A binder for this site on glutaredoxin-1 has to cover a chemically mixed surface, where helices and neighboring loops display rings and aliphatic groups among charged and polar side chains. Burying the former is generally favorable, while stripping water from the latter has a cost unless they find new partners.

The target sequence is: MAQEFVNCKIQSGKVVVFIKPTCPYCRKTQEILSQLPFKRGLLEFVDITATNNTNAIQDYLQQLTGARTVPRVFIGKDCIGGCSDLLSMQQNGELTARLKQIGALQL

The starting binder is a nanobody: QLQLVESGGGLVQAGGSLRLSCTASGSAADMGWFRQGPGKEREFVAVIFSIGDEPYYVDSVKGRFTISRDNAKNTLYLQMNSLKSEDTAVYYCAAGLRPYGDEFEYWGKGTRVTVSS

Predicted starting complex, target first:
Amino acid sequence: MAQEFVNCKIQSGKVVVFIKPTCPYCRKTQEILSQLPFKRGLLEFVDITATNNTNAIQDYLQQLTGARTVPRVFIGKDCIGGCSDLLSMQQNGELTARLKQIGALQL
Amino acid sequence: QLQLVESGGGLVQAGGSLRLSCTASGSAADMGWFRQGPGKEREFVAVIFSIGDEPYYVDSVKGRFTISRDNAKNTLYLQMNSLKSEDTAVYYCAAGLRPYGDEFEYWGKGTRVTVSS
């Protein structure tokens, strides 16, 4: 259930972020990514509180990525971490480079 | 080990004002206020990130509440104006050690705010 929920969202060429609506770090992450010119359908925010499986989803994210906290940011099939990791990648230019590499951004 | 102590809670009539304070035992990066109302899950109220961003507020308090911090005193404030009965909650101070960290690691024990009609 939780494993299938998470795994079916993650896909090559797409950015998926697992979030809780009540999390201020998730809001900051959404702000950063929403300012980028993503191709249609290649940026998705997944509310893990939308079902009664939130804890199980976070336990699986812990197993999969090493952390159960949200936001959990995936670029393609790779988890890059949370809000602080995303900010670090943005500040050093890696974010744009990685997103262009996977073809997620408009020219 | 960071300790957070809230103060300033109490009983106030609707339309009134209250100022909460939170004194930290040391430096913190991100700081914020959260609240838990009767029968509700804890929600964020306002957050100040340590790096130069504007504070974030939950929509229901925007324009009525103001978060501020005095880094020299390790103190976080929440000015609450135009209080409504829906603002009744236990208010918690929270702090994270890393800028834009994934979580707030330290929490106070809370201060109760009751807004009467």
């Amino acid at each position: 259930m939780a494993q299938e929920f998470v795994n079916c969202k993650i896909q090559s060429g797409k950015v998926v972020v697992f979030i809780k609506p009540t999390c201020p770090y998730c809001r900051k992450t959404q702000e950063i990514l929403s300012q980028l010119p993503f191709k249609r359908g290649l940026l998705e925010f997944v509310d893990i509180t939308a079902t009664n499986n939130t804890n199980a989803i976070q336990d699986y994210l812990q197993q999969l990525t090493g952390a159960r906290t949200v936001p959990r940011v995936f670029i393609g099939k790779d988890c890059i971490g949370g809000c602080s990791d995303l900010l670090s990648m943005q500040q050093n230019g890696e974010l744009t480079a990685r997103l262009k590499q996977i073809g997620a951004l408009q020219l | 080990q960071l300790q957070l102590v809230e103060s300033g809670g109490g009983l106030v009539q609707a339309g009134g004002s209250l100022r909460l304070s939170c004194t930290a035992s040391g430096s913190a990066a991100d700081m914020g206020w959260f609240r838990q109302g009767p029968g509700k899950e804890r929600e964020f109220v306002a957050v100040i990130f340590s790096i130069g961003d504007e504070p974030y507020y939950v929509d229901s308090v925007k324009g009525r509440f103001t978060i501020s911090r005095d880094n020299a005193k390790n103190t976080l404030y929440l000015q609450m104006n135009s209080l409504k009965s829906e603002d009744t909650a236990v208010y918690y101070c929270a702090a994270g050690l890393r800028p834009y960290g994934d979580e707030f690691e330290y929490w106070g024990k809370g201060t109760r705010v009751t807004v009467s009609s």

All structures, and all judgments of whether binding rises or falls, are computed rather than measured. Numbering is sequential along each chain and follows no antibody scheme.

At the start, binder F44, V47, F49 and F104 gather around target P24, Y25 and R27, and binder D30 hydrogen-bonds to target Y25. Binder Y100 and D102 reach a second helix, which begins at target C83. Each candidate is made from, and compared with, the best design so far, which we call the template.

We begin with L97G, which removes a leucine that has no stable contact with the target. The binder bearing L97G is predicted to outperform the starting design, and it becomes the template. G97 only grazes target Y25, but binder I51 now meets target L87 and binder D102 rests against target Y25 and C83, while binder D53 loses its salt bridge to target K28. Less bulk or more backbone freedom may let the surrounding loops settle.

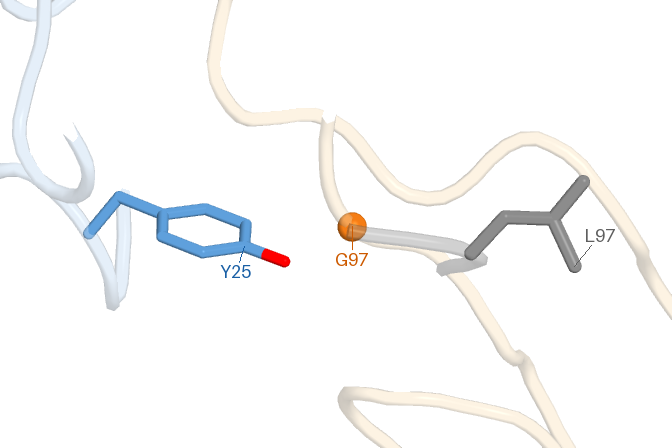
L97G beside target Y25, with the old binder laid onto the new pose, the old side chain in gray, the new residue in orange and the target in blue. Only one of the repeated predictions is pictured each time, with dashes for its possible hydrogen bonds; the description keeps to bonds found in a majority of the models.

V47I+F104L changes a valine lying against target P24 and a phenylalanine lying against target Y25. The computed binding call is a large gain, and both mutations enter the template. The binder shifts so that I47 and L104 both touch target Y25. Binder F49 gains target L87 and binder I51 gains target S88, although hydrogen bonds to target E31 and R27 disappear. The aliphatic pair may fit better around the tyrosine ring, but we cannot credit either mutation separately.

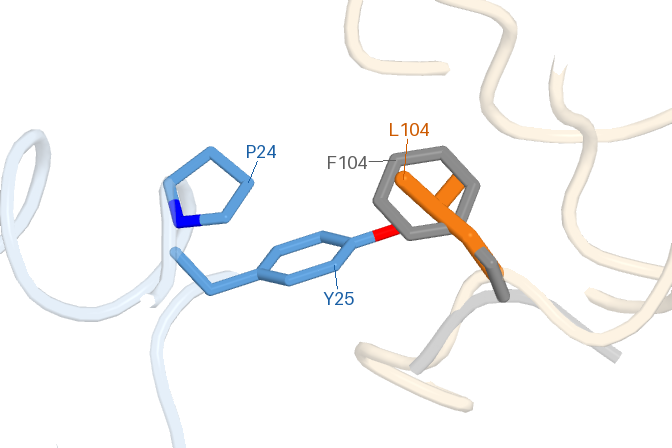
F104L with target P24 and Y25.

In D30V+D53H, the first aspartate touches and hydrogen-bonds to target Y25, while the second only brushes target Q91. The prediction for this pair: far worse. No reliable bound arrangement emerges, so there are no new contacts to read. Valine's side chain cannot hydrogen-bond, which makes D30V a reasonable suspect, though D53H may contribute.

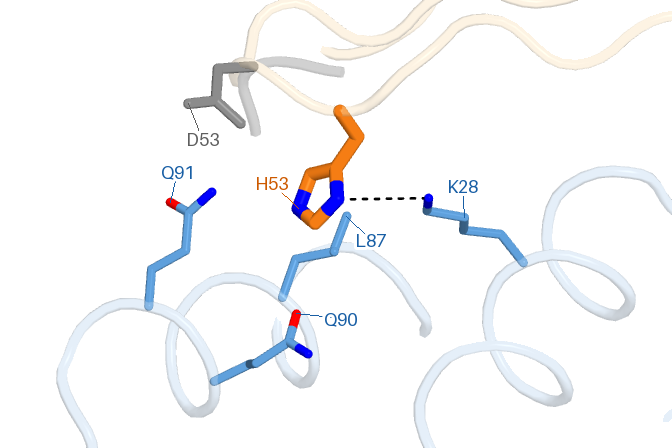
D53H with target K28, L87, Q90 and Q91.

E103Y replaces a glutamate in marginal contact with target Y25 and T69. This variant is modelled as a far worse binder than the template. The tyrosine makes the same faint contacts, but the binder moves, and its F49 and I51 both leave target L87. The local contacts do not explain the movement. Notice that a new salt bridge from binder D102 to target R72 fails to compensate.

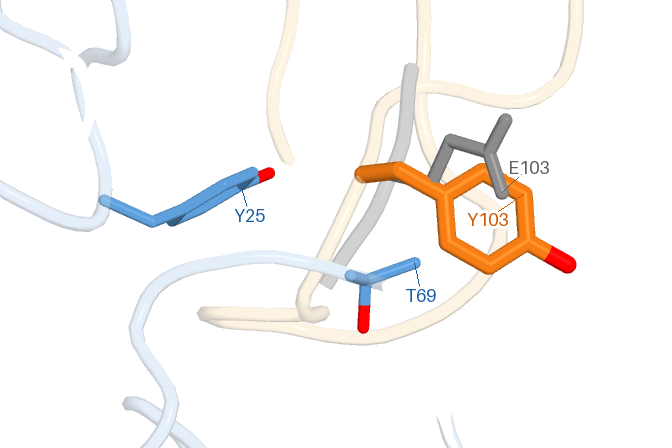
E103Y with target Y25 and T69.

F49Y adds a hydroxyl to a ring that spans both helices, touching target Y25, K28 and L87. Under F49Y, predicted affinity moves sharply downward. In the altered pose, Y49 keeps only target Y25, and binder I51 loses target L87 and S88. A plausible reading is that the space between the helices suits a plain hydrophobic ring and lacks room or a partner for the hydroxyl.

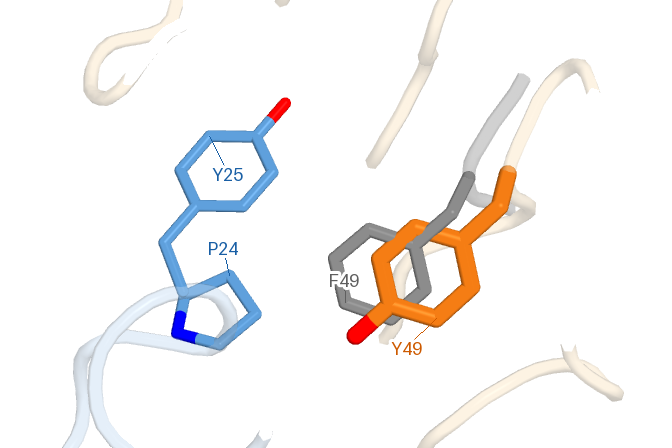
F49Y with target P24 and Y25, the old binder laid onto the new pose.

D102E lengthens an aspartate that lies against target Y25, C83 and S84 and hydrogen-bonds to the backbone of the latter two and to the serine side chain. D102E is expected to be a major setback. The binder shifts, and the glutamate instead engages target T69, G82 and R72, the last through a salt bridge. Backbone NH groups at the start of a helix are good partners for a carboxylate, and an extra methylene probably spoils that fit even though the charge is preserved.

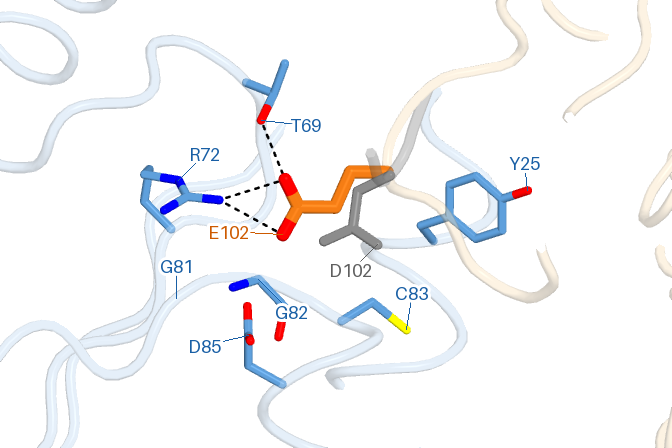
D102E with target T69, R72, G82 and C83 among the residues drawn.

A29G+I47V trims an alanine with no lasting target contact and an isoleucine that touches target Y25. The binder bearing this pair is predicted to underperform the template by a wide margin. G29 remains out of contact, V47 returns to target P24, and binder F49 and I51 lose target L87. This suggests that isoleucine's extra carbon helps seat the binder, although glycine could also loosen its own loop.

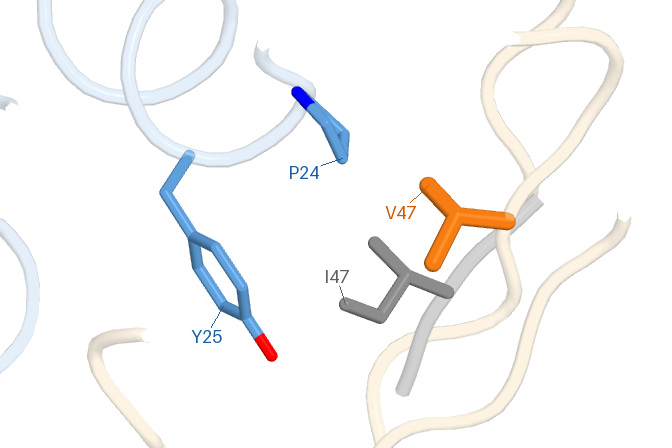
I47V with target P24 and Y25.

G52F+D102S puts a ring on a glycine that skims target Q91 and shortens the aspartate bonded to target C83 and S84. The computed call against the target is a large loss. The complex is too uncertain to describe. Serine lacks the charge and reach of aspartate, and phenylalanine may crowd its loop, so either could be responsible.

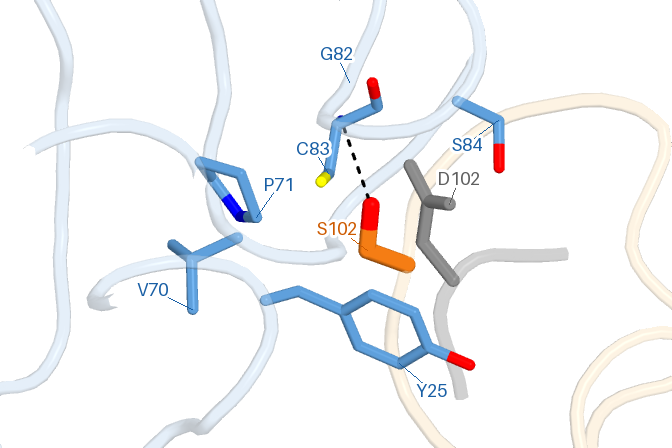
D102S with target residues including Y25, G82, C83 and S84.

E54S+L104F changes a glutamate with no persistent target partner and the leucine beside target Y25. The modelled verdict: far worse. S54 finds no partner and F104 still touches the tyrosine, but the pose changes, separating binder F49 from target L87 and binder I51 from target S88. Both contacts first appear with V47I+F104L, so their loss points toward the restored phenylalanine without isolating it.

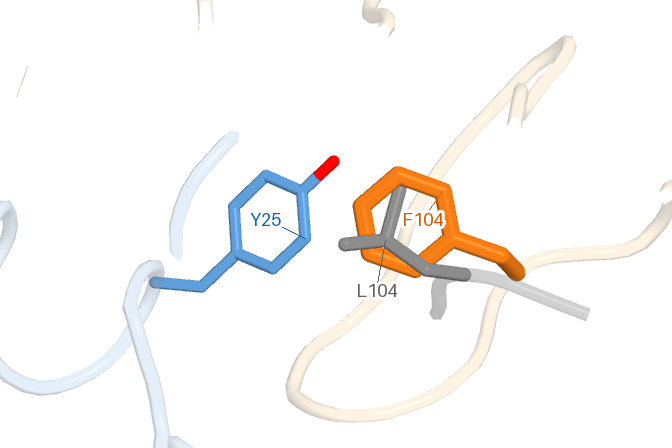
L104F with target Y25.

G52Q+D102W again alters the glycine near target Q91 and the aspartate at the start of the target's second helix. The variant is predicted to be a much poorer binder than the template, and it cannot be placed on the target with confidence. Tryptophan is bulky and cannot accept hydrogen bonds as a carboxylate does, which is a likely cause, but the effect of glutamine remains unknown.

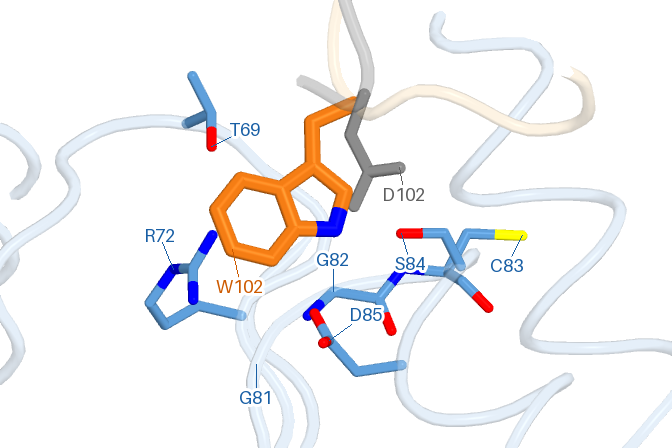
D102W with target residues including T69, R72, C83 and S84.

G101R+D102L replaces a glycine lightly touching target T69, along with the adjacent aspartate that holds target C83 and S84. Under these mutations, computed affinity falls steeply, and no dependable pose is found. The loop trades a negative charge for a positive one and gives up both flexibility and hydrogen-bond acceptors, any of which might matter.

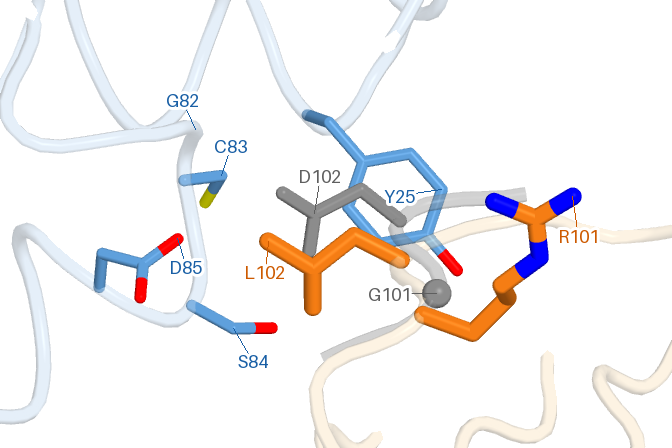
G101R+D102L laid onto the earlier design's pose, with target Y25, G82, C83, S84 and D85.

F49L+L104Y changes two residues that flank target Y25, with F49 also reaching target K28 and L87. The pair is expected to be a severe setback. Without a trustworthy structure, we can only infer that leucine may be too small to span the helices, or that tyrosine is too large for position 104.

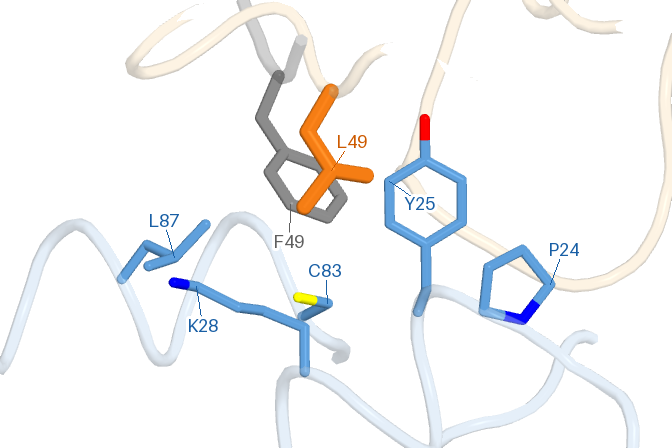
F49L with target P24, Y25, K28, C83 and L87.

D53N+D102M neutralizes two aspartates, one just grazing target Q91 and the other bonded to target C83 and S84. The binder bearing them is predicted to fall far short of the template, and its placement is unresolved. Methionine is flexible but offers no substitute for the carboxylate's hydrogen bonds. That seems the likelier cause, though D53N is not tested alone.

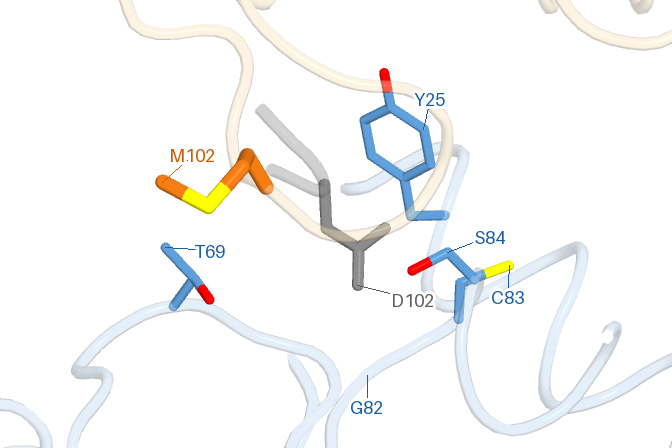
D102M with target Y25, T69, G82, C83 and S84.

D30M changes only the aspartate that touches and hydrogen-bonds to target Y25. The modelled binding call is a large loss, with no credible bound structure. Here the effect belongs to position 30. Together with the candidate containing D30V, it suggests that this position needs a polar partner for the tyrosine, which a hydrophobic side chain cannot supply.

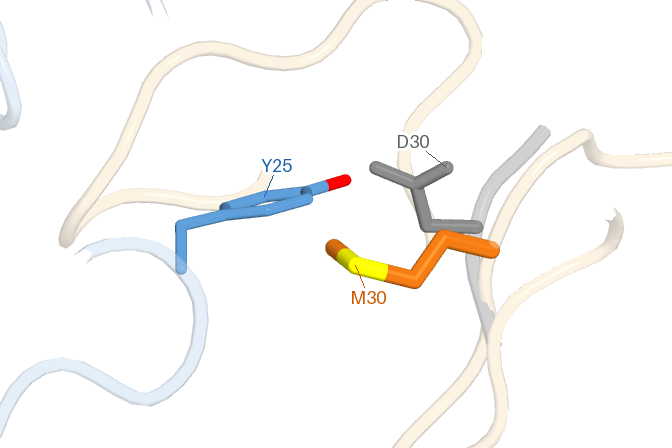
D30M with target Y25.

G101R now appears alone, replacing the glycine that brushes target T69. The predicted call: worse. Arginine likewise makes only a glancing contact there, and binder Y100 loses target D85. The long side chain apparently earns nothing in return, and replacing glycine may disturb the neighboring loop residues.

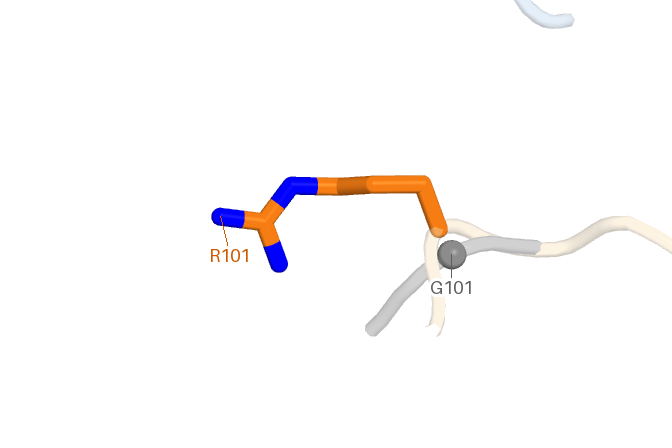
G101R, with no target residue close enough to be drawn.

E54S+P55T alters two adjacent residues, neither in steady contact with the target. This variant is modelled as a better binder than the template and takes its place. S54 hydrogen-bonds to target Q91, T55 makes a backbone hydrogen bond with target K28, and binder F49 adds target C83. Removing proline may free the segment to approach the target. Because E54S also occurs in the unfavorable E54S+L104F, where it makes no such bond, we credit the pair.

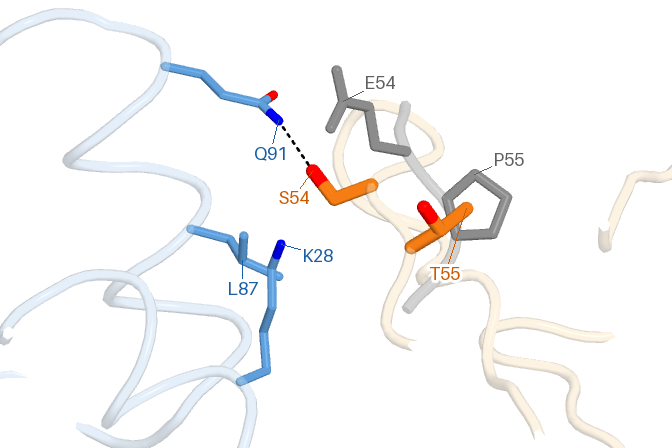
E54S+P55T with target K28, L87 and Q91.

I47F+D102T replaces the isoleucine, which in this template touches target P24 and Y25, and the aspartate bonded to target C83 and S84. Under this pair, predicted affinity drops a long way. F47 keeps both neighbors, but T102 makes only faint contacts, and the displaced binder loses the contacts of its F49 with target C83 and L87. The missing hydrogen bonds probably matter, although the larger ring could also push the binder aside.

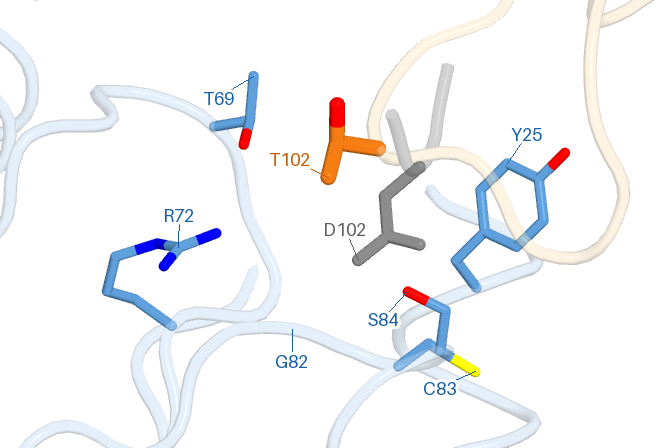
D102T with target Y25, T69, R72, G82, C83 and S84.

D102L exchanges that same aspartate, with its bonds to target C83 and S84, for a similarly branched nonpolar residue. D102L is expected to be a large step backward. Leucine rests against target T69 instead, binder I51 loses target S88, and binder Y100 loses target D85 and S88. Read alongside D102E, this implies that neither shape nor charge is sufficient alone.

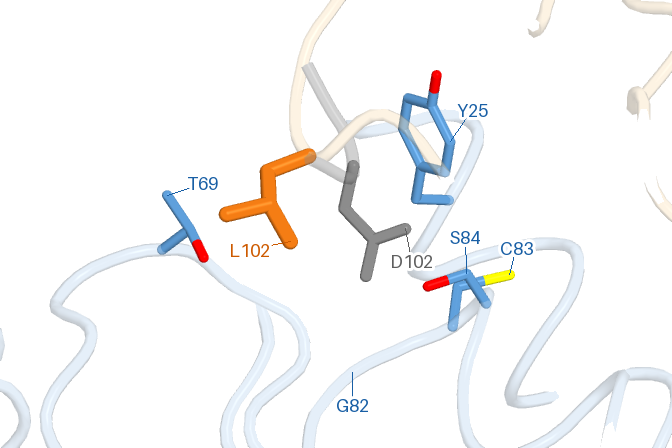
D102L with target Y25, T69, G82, C83 and S84.

The best design overall carries V47I+E54S+P55T+L97G+F104L. It is predicted to bind far better than the starting nanobody, and its interface is modelled with confidence.

Its sequence is: QLQLVESGGGLVQAGGSLRLSCTASGSAADMGWFRQGPGKEREFVAIIFSIGDSTYYVDSVKGRFTISRDNAKNTLYLQMNSLKSEDTAVYYCAAGGRPYGDELEYWGKGTRVTVSS

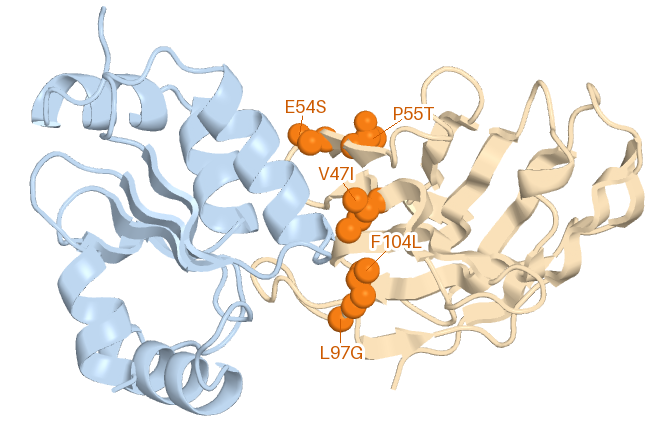
The whole final complex, with the target in pale blue, the binder in pale orange and the side chains that differ from the start as orange spheres.

The predictions favor a binder that surrounds target Y25 while holding the helix that begins at target C83. Around the tyrosine, they favor aspartate at binder position 30 for hydrogen bonding, and medium aliphatic side chains at 47 and 104, though the evidence for those two comes from paired mutations. Phenylalanine at 49 bridges the helices, while binder I51 and Y100 cover the second one. Aspartate at 102 appears to supply the length and charge needed at that helix's start, despite nearby target D85, and every candidate replacing it fares far worse.

In supporting positions, the predictions favor glycine at 97 and 101, glutamate at 103, and serine with threonine at 54 and 55. They disfavor hydrophobic replacements at 30 or 102, a longer acid at 102, tyrosine at 49 or 103, and arginine at 101. They also argue against accepting a new contact, even a salt bridge, when it comes with binder F49 and I51 slipping off target L87.